# Side-chain requirements of an antibody interface with a HicA family toxin

The target is a bacterial addiction module toxin of the HicA family, with the sequence: MTYTELTRKLRALGCEFMRPSRGSHEIWHNPRVNKSAAIPHHSGDIPKGTLHVILKQLKISREQIEKA

The starting design is an antibody Fv, with the sequence: VH: QVQLQQSGPRLVRPSQTLSLTCAISGDSISNPDDRWSWIRQSPSRGLEWLGRTFYVSKWINDYAVSVKSRITVNPDTSRNQFTLQLNSVTPEDTALYYCARRDTGLPSPAFDYWGQGTLVTVSS VL: QSALTQPASVSGSPGQSITISCTGTSSDVDIIDFITWYQQHPDKAPKVLLYYVSRRASGVSSRFSGSKSGNTASLTISGLQAEDQADYHCSSFAGGGRVVFGGGTKLTVL

The two are predicted to dock like this:
């Protein structure tokens, strides 16, 4: 899953870009649960381990992101 | 360049519905980066966020717990405006009402554009 | 019920520094990182001063600065001027997509 695919799905679930962070990372926020995660903005696929951490921090299930 | 223009009655009787309209120019109500809120202000409660509407693939509404049972915020894409309806009002709903925008595409989480404010009095 | 607590009033003399606090009162401690400060003069809508605790909005004087410690954010105004006399509000996010404001602080410049 690329950055573009992930952030499109996150927006569809009501998440929001908040600000840039260190390096290529961006802070994204899930307002429903008031939680945030750092998301790397690179070309190519986000590593599966990194994606797992992002979704856990945002309190988004694998089922939610796959259906979005 | 973005402007929010409010309209609606300034006097409402108890138990009636308070209805206000916020017309938007210089931006689209369906812009997926934007969040369209109603905020009120009174001496006893200060600033109080009431609710919002926004579009990101479907229309989403979020409401403050204190008014959730009485509030509706509706977008109107054809007129590029959104409305507040607050049912069963009491004198405690007397306040200066604002509509406001937040642009989630900017690094700031602040409300950057506000309507001119409408002082609504709830009185018999 | 306010999740953010501010003092009702503070006062200072021209040239002094003053500090206004904004304290989270819920278990949702993470909301302090999103603290936004607004200045509001009489009969005007609030205007953003700071966001993310310490970042100044465009055009805002460096006399306005922000910090946090624990669940408390602070707005500091140095070199106090008569035009700083206004109401000051903090805000942040709560769960369920909600926004929360502090009760507001009236600053009087004597």
């Amino acid at each position: 899953m690329t950055y573009t695919e992930l952030t499109r799905k996150l927006r569809a679930l009501g998440c929001e870009f908040m600000r840039p962070s260190r390096g290529s990372h961006e802070i994204w926020h899930n307002p429903r649960v008031n939680k945030s995660a750092a998301i790397p903005h690179h070309s190519g696929d986000i590593p599966k381990g990194t994606l797992h951490v992002i979704l856990k921090q945002l309190k988004i299930s694998r089922e939610q992101i796959e259906k979005a | 360049q973005v402007q929010l223009q409010q309209s609606g009655p300034r006097l409402v009787r108890p138990s009636q519905t308070l209805s206000l309209t916020c017309a938007i120019s210089g931006d689209s109500i369906s812009n997926p980066d934007d969040r369209w809120s109603w905020i009120r202000q009174s001496p006893s409660r200060g600033l109080e966020w009431l609710g919002r509407t926004f579009y990101v693939s479907k229309w989403i509404n979020d409401y403050a717990v204190s008014v959730k049972s009485r509030i509706t915020v509706n977008p109107d894409t054809s007129r590029n405006q959104f409305t507040l309806q607050l049912n069963s009002v009491t004198p405690e709903d007397t306040a200066l009402y604002y509509c406001a925008r937040r642009d989630t595409g900017l690094p700031s989480p602040a409300f950057d554009y506000w309507g001119q404010g409408t002082l609504v009095t709830v009185s018999s | 019920q306010s999740a953010l607590t501010q003092p009702a009033s503070v006062s200072g003399s021209p040239g002094q520094s003053i500090t206004i606090s904004c304290t989270g009162t819920s278990s949702d401690v993470d909301i302090i990182d999103f603290i936004t400060w607004y200045q509001q003069h009489p009969d005007k809508a609030p205007k953003v001063l700071l966001y993310y605790v310490s970042r100044r909005a465009s055009g805002v004087s460096s006399r306005f600065s922000g910090s946090k410690s624990g669940n408390t954010a602070s707005l500091t105004i140095s070199g106090l001027q008569a035009e700083d006399q206004a109401d000051y509000h903090c805000s942040s996010f709560a769960g369920g997509g909600r926004v929360v404001f502090g009760g507001g602080t009236k600053l009087t410049v004597l």

Antibody residues are marked HC (heavy chain) or LC (light chain) and numbered sequentially along each chain, while unmarked residues belong to the target. All structures here are computed, so every effect on binding is a prediction and not a measurement.

The site comprises a helical stretch from Arg11 to Leu13, the loop residue Gly14, a strand from Glu16 to Pro20, and the loop bearing Pro31 and Arg32 between strand residues His29 and Asn34. In the starting design, HC Arg35, HC Arg52 and HC Arg102 form salt bridges with Glu16, while LC Phe34, LC Tyr52 and LC Phe93 lie against Met18. Each variant is compared with the baseline, the best design up to that point.

## The loops facing Glu16, Met18 and their neighbours

Under the HC G105A + LC F34Y variant, interaction with the target is predicted to be disfavoured. In the baseline, HC Gly105 in CDR-H3 has no persistent target contact, and LC Phe34 in CDR-L1 rests against Met18 and His29. The variant cannot be placed reliably on the target. The added methyl might restrict the loop, or the added hydroxyl might fit poorly beside Met18, but the two effects cannot be separated.

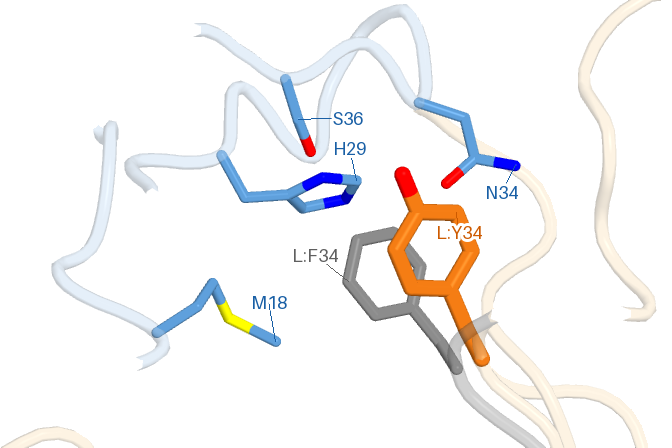
LC F34Y is overlaid on the baseline pose near Met18, His29, Asn34 and Ser36, with the old side chain gray, the new one orange and target residues blue. Each close-up shows one of several predicted models, with close polar atoms joined by dashes; the text counts only contacts that most of the models share.

The predicted affinity class for HC P32I is unaltered. Neither proline nor isoleucine keeps a steady hold on the target from this CDR-H1 position, and the starting design remains the baseline.

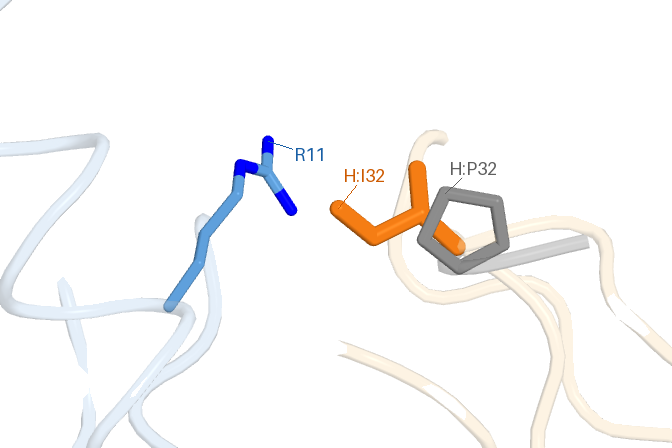
HC P32I is shown with target Arg11.

Computed affinity after HC T104Y stands below that of the baseline. The threonine in CDR-H3 sits against Glu16, whereas the tyrosine variant has no dependable bound arrangement. An aromatic ring may be too large for the space that threonine occupies.

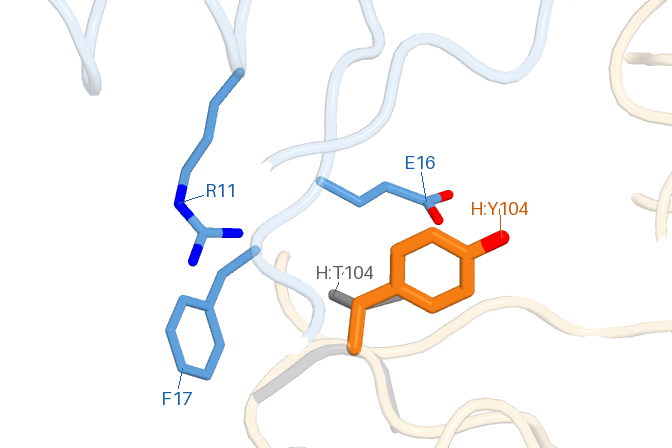
HC T104Y is overlaid on the baseline pose beside target Arg11, Glu16 and Phe17.

The HC T104W variant, built from the same baseline, is predicted to be the weaker binder. Tryptophan puts a still larger ring in place of the threonine beside Glu16, and the modelled complex is again uncertain. The agreement with tyrosine suggests that room here is limited.

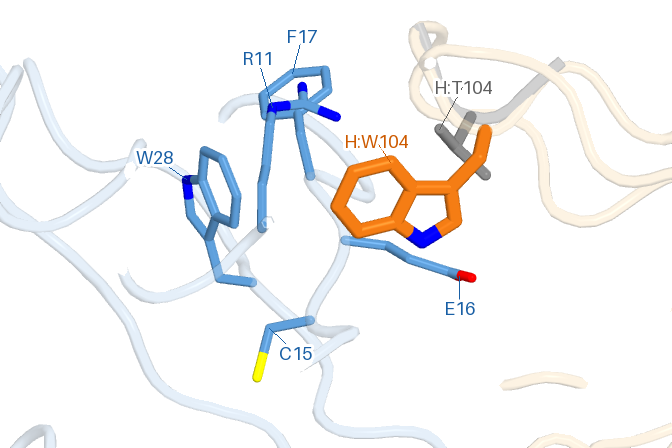
HC T104W is overlaid on the baseline pose among target Arg11, Cys15, Glu16, Phe17 and Trp28.

Consider LC D28E, which is expected to leave binding much as it is. The CDR-L1 aspartate hydrogen-bonds to Asn34, while the longer glutamate only grazes Lys35. Elsewhere, HC Val56 meets Ala12, and LC Arg55 no longer lies near the like-charged Arg19. These small changes may offset one another, and the mutation is not kept.

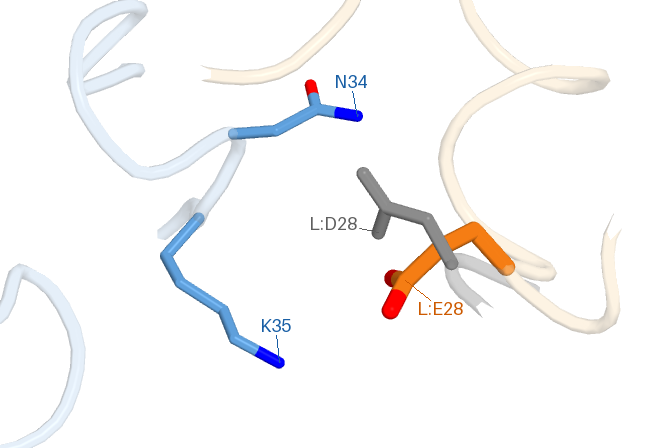
LC D28E is shown with target Asn34 and Lys35.

In the HC R35Y variant, predicted recognition of the target is poorer. The CDR-H1 arginine both lies against Glu16 and pairs with its charge, and with tyrosine no reliable pose emerges. A neutral phenol cannot replace a salt bridge, which probably accounts for the decline.

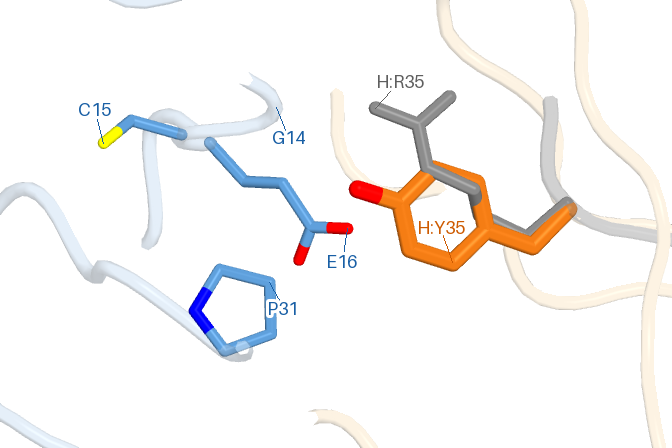
HC R35Y is overlaid on the baseline pose near target Gly14, Cys15, Glu16 and Pro31.

## The heavy chain at the helix and the Pro31 loop

Under the HC P32I+F54Y variant, interaction with the target is predicted to be strongly favoured. Neither original residue has a lasting contact, but HC Ile32 now rests on Ala12 in the helix, and HC Tyr54 in CDR-H2 brushes Pro31. The whole pose shifts, so that HC Val56 meets Gly14, HC Ile60 meets Arg32, and HC Thr104 gains a backbone hydrogen bond to Arg11. LC Phe34 leaves His29, LC Phe93 loses its backbone hydrogen bond to Asn34, and LC Arg55 parts from Arg19.

Because HC P32I alone changes little, the gain appears to need HC Tyr54, either by itself or together with the isoleucine. Its light contact is hardly a sufficient explanation, and the reseating of the antibody may matter more. Both mutations enter the baseline.

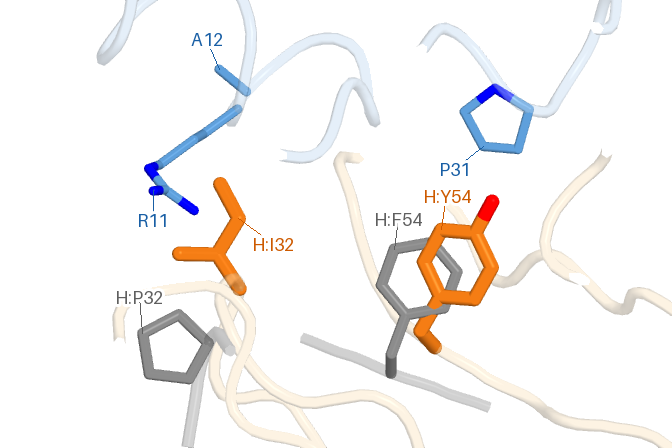
HC P32I+F54Y is shown with target Arg11, Ala12 and Pro31.

## The CDR3 loops along the strand

The predicted affinity class for LC F93R is compromised. Arginine keeps the phenylalanine's contact with Met18 and adds a hydrogen bond to the Phe17 backbone, but LC Tyr52 loses its packing against Met18. The new bond plausibly fails to repay the cost of bringing a charge into this nonpolar cluster.

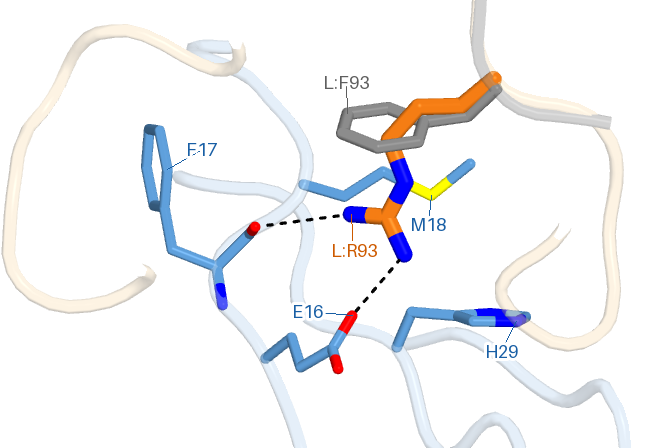
LC F93R is shown with target Glu16, Phe17, Met18 and His29.

Modelled affinity after HC T104H stands far below that of the baseline. In the shifted pose, the threonine adds hydrogen bonding with Arg11 to its contact with Glu16, whereas the histidine variant cannot be positioned with confidence. Like tyrosine and tryptophan, histidine brings a ring to a position that seems suited to a small polar side chain.

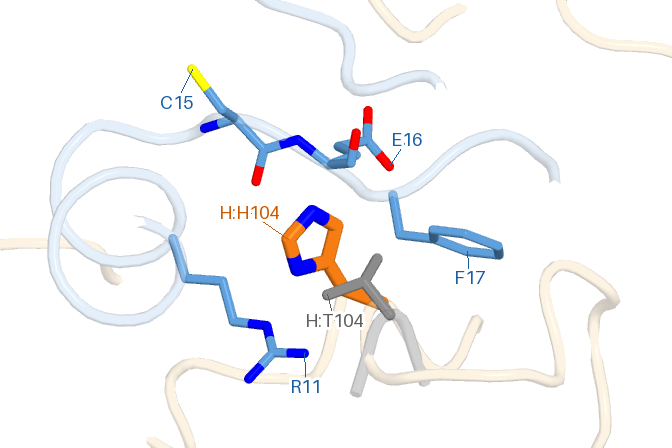
HC T104H is shown with target Arg11, Cys15, Glu16 and Phe17.

Built from the same baseline, the HC R102A variant is predicted to be by far the weaker binder. Alanine removes the CDR-H3 salt bridge to Glu16, and no well-defined complex results. The other arginines around that carboxylate apparently cannot compensate.

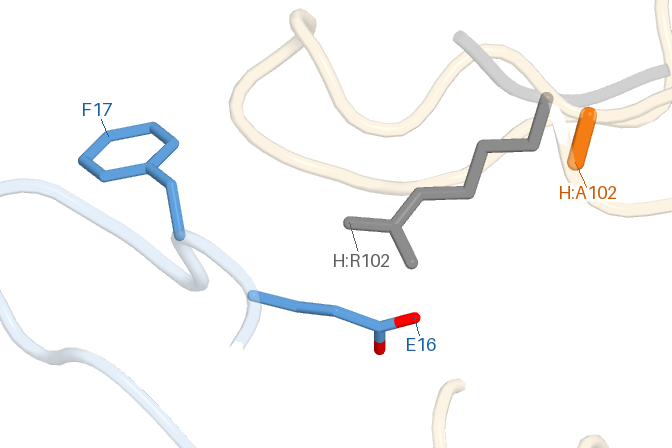
HC R102A is shown with target Glu16 and Phe17.

Consider HC R102H + LC G97Y, which is expected to worsen binding greatly. In the baseline, HC Arg102 pairs with Glu16, and LC Gly97 in CDR-L3 lies just within reach of His29 and Pro31. The variant has no trustworthy pose. Lost charge and added bulk could each contribute, and this comparison does not apportion the loss.

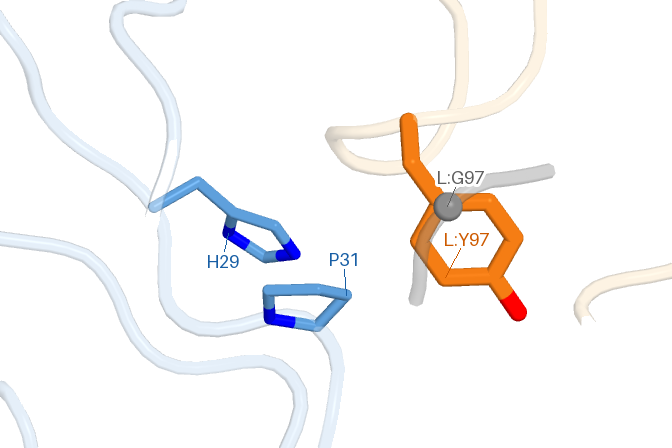
LC G97Y is shown with target His29 and Pro31.

## The heavy chain at Arg32 and Glu16

In the HC I60Y variant, predicted recognition of the target is far better. Both side chains lie against Arg32 from CDR-H2, so no new partner explains the gain. Tyrosine may simply suit that partner better, since it offers an aromatic face and a polar hydroxyl to the flat, charged guanidinium group. The mutation joins the baseline.

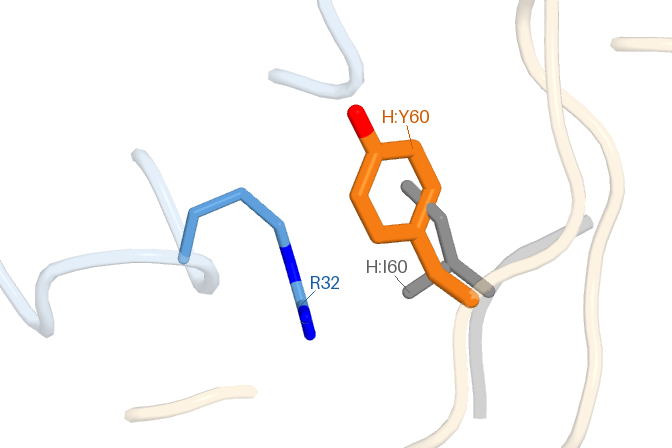
HC I60Y is shown with target Arg32.

With HC R102H alone, interaction with the target is predicted to be disfavoured. The arginine's salt bridge to Glu16 disappears, and histidine finds no stable contact in its place. Histidine is shorter and mostly neutral, so this result and that for alanine both suggest a need for reach and positive charge. Since the baseline has changed, the milder loss here does not isolate the effect of LC G97Y.

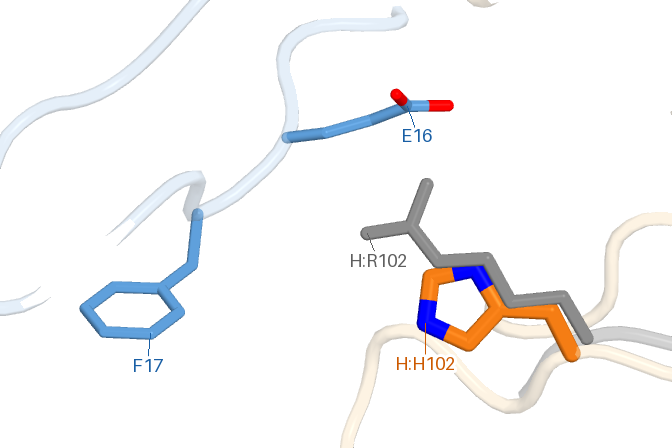
HC R102H is shown with target Glu16 and Phe17.

## The strand from Glu16 to Arg19 and the light-chain rim

The predicted affinity class for LC F34T is improved. Phenylalanine contacts both Met18 and Arg19, while threonine keeps only Arg19. Nearby, LC Val29 gains packing against Arg19 and LC Asp30 against Met18, while LC Asp33 loses its packing on Arg19. The smaller residue may let CDR-L1 settle more comfortably along the strand, and it is carried forward.

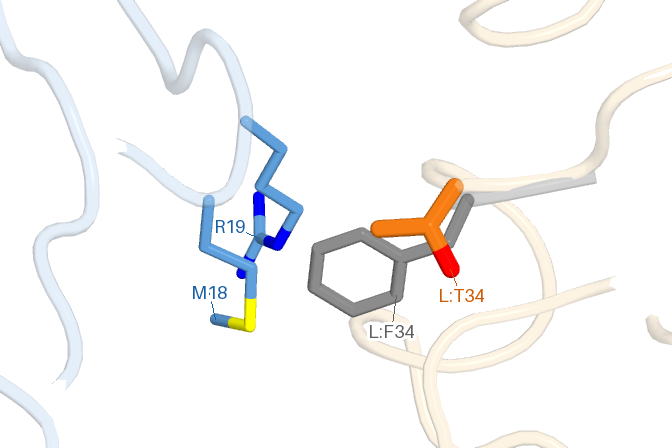
LC F34T is shown with target Met18 and Arg19.

Computed affinity after HC R52Y stands below that of the baseline. The CDR-H2 salt bridge to Glu16 gives way to a marginal contact with Pro31, and HC Val56 gains a contact with Leu13. As at HC position 35, tyrosine appears to be a poor substitute for a charged partner of Glu16.

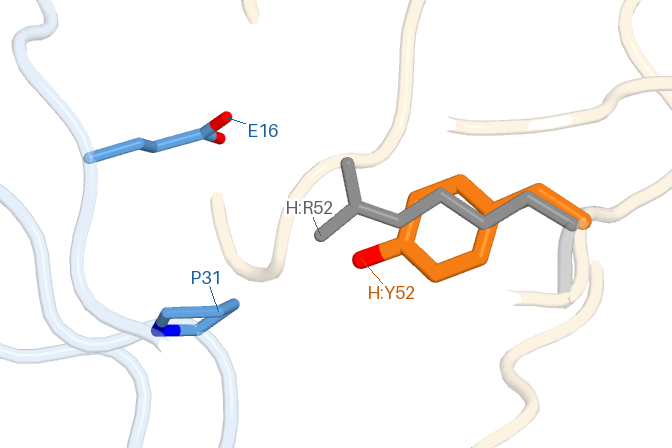
HC R52Y is shown with target Glu16 and Pro31.

The LC V29P variant, built from the baseline, is predicted to be neither stronger nor weaker. Valine lies against Arg19, whereas proline scarcely reaches it, which suggests that this packing contributes little. The baseline keeps valine.

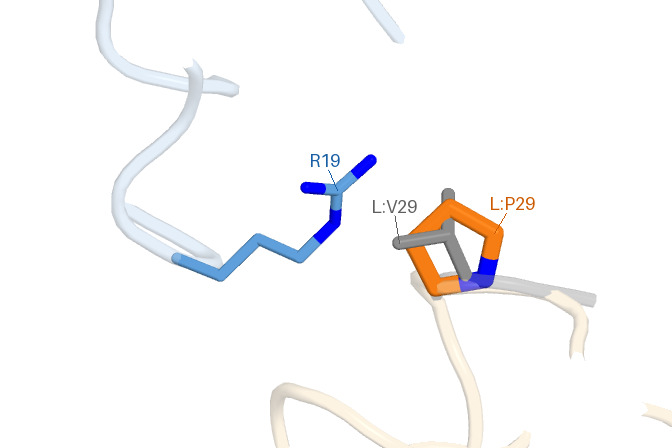
LC V29P is shown with target Arg19.

Consider LC R98N, which is expected to leave binding essentially alone. The CDR-L3 arginine only skims Asn34, and asparagine has no regular contact, so there seems to be little to lose at this edge. The mutation is not adopted.

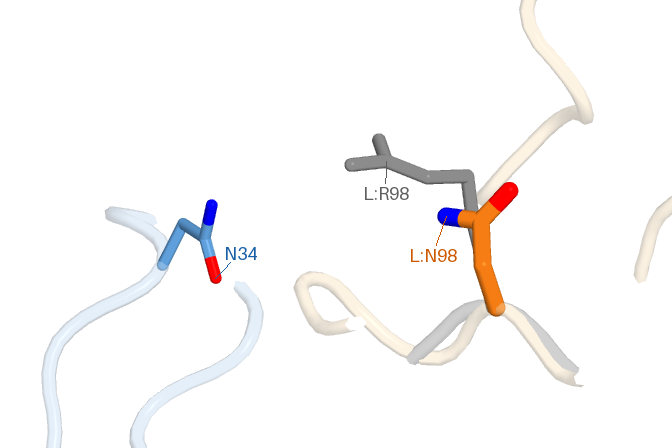
LC R98N is shown with target Asn34.

In the LC D30Y variant, predicted recognition of the target is intact. Aspartate lies against Met18 and forms a salt bridge with Arg19, while tyrosine holds neither. LC Val29 also leaves Arg19, and LC Phe93 leaves His29. However, LC Ile31 now meets Met18 and LC Asp33 packs against Arg19, so neighbouring residues may compensate. The baseline is unchanged.

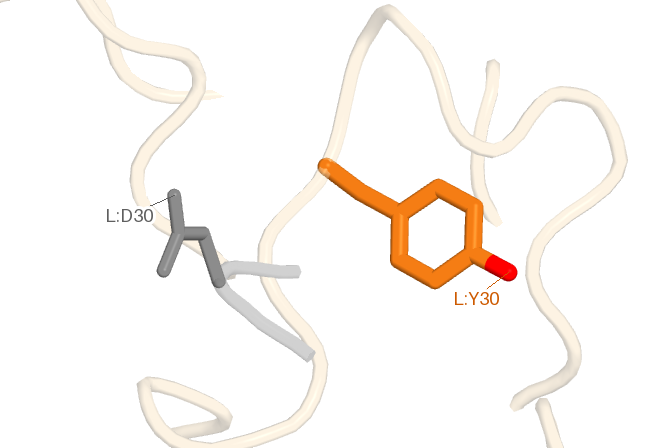
LC D30Y is shown with the earlier binder overlaid on the new pose and no target residue close enough to draw.

## What the predictions favour at this site

The best design overall carries HC P32I+F54Y+I60Y and LC F34T, and is predicted to bind far better than the starting design. Its sequence is: VH: QVQLQQSGPRLVRPSQTLSLTCAISGDSISNIDDRWSWIRQSPSRGLEWLGRTYYVSKWYNDYAVSVKSRITVNPDTSRNQFTLQLNSVTPEDTALYYCARRDTGLPSPAFDYWGQGTLVTVSS VL: QSALTQPASVSGSPGQSITISCTGTSSDVDIIDTITWYQQHPDKAPKVLLYYVSRRASGVSSRFSGSKSGNTASLTISGLQAEDQADYHCSSFAGGGRVVFGGGTKLTVL

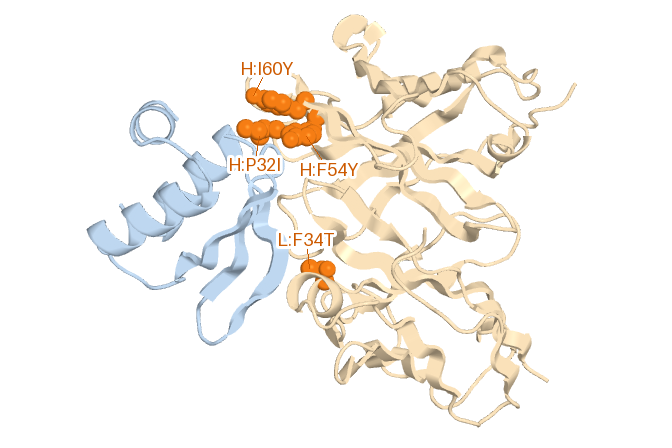
The whole final complex is shown with the target pale blue, the binder pale orange and the side chains that differ from the start as orange spheres.

This interface is modelled with confidence and centres on Glu16. The predictions favour long, positively charged side chains around it, namely HC Arg35, HC Arg52 and HC Arg102. Beside them, the small, polar HC Thr104 fits against Glu16 and hydrogen-bonds to Arg11. They also favour HC Tyr60, which in the final model both lies against Arg32 and hydrogen-bonds to it, and the combination of HC Tyr54 with a nonpolar HC Ile32 on Ala12.

On the light chain, the preferred arrangement keeps the aromatic LC Tyr52 and LC Phe93 against Met18, although the former is never varied, and places a compact threonine at LC position 34 beside Arg19. LC positions 28, 29, 30 and 98 each tolerate the one substitution tried, without benefit. The predictions argue against removing an arginine from around Glu16, placing a ring at HC position 104, or bringing a positive charge against Met18 from LC position 93.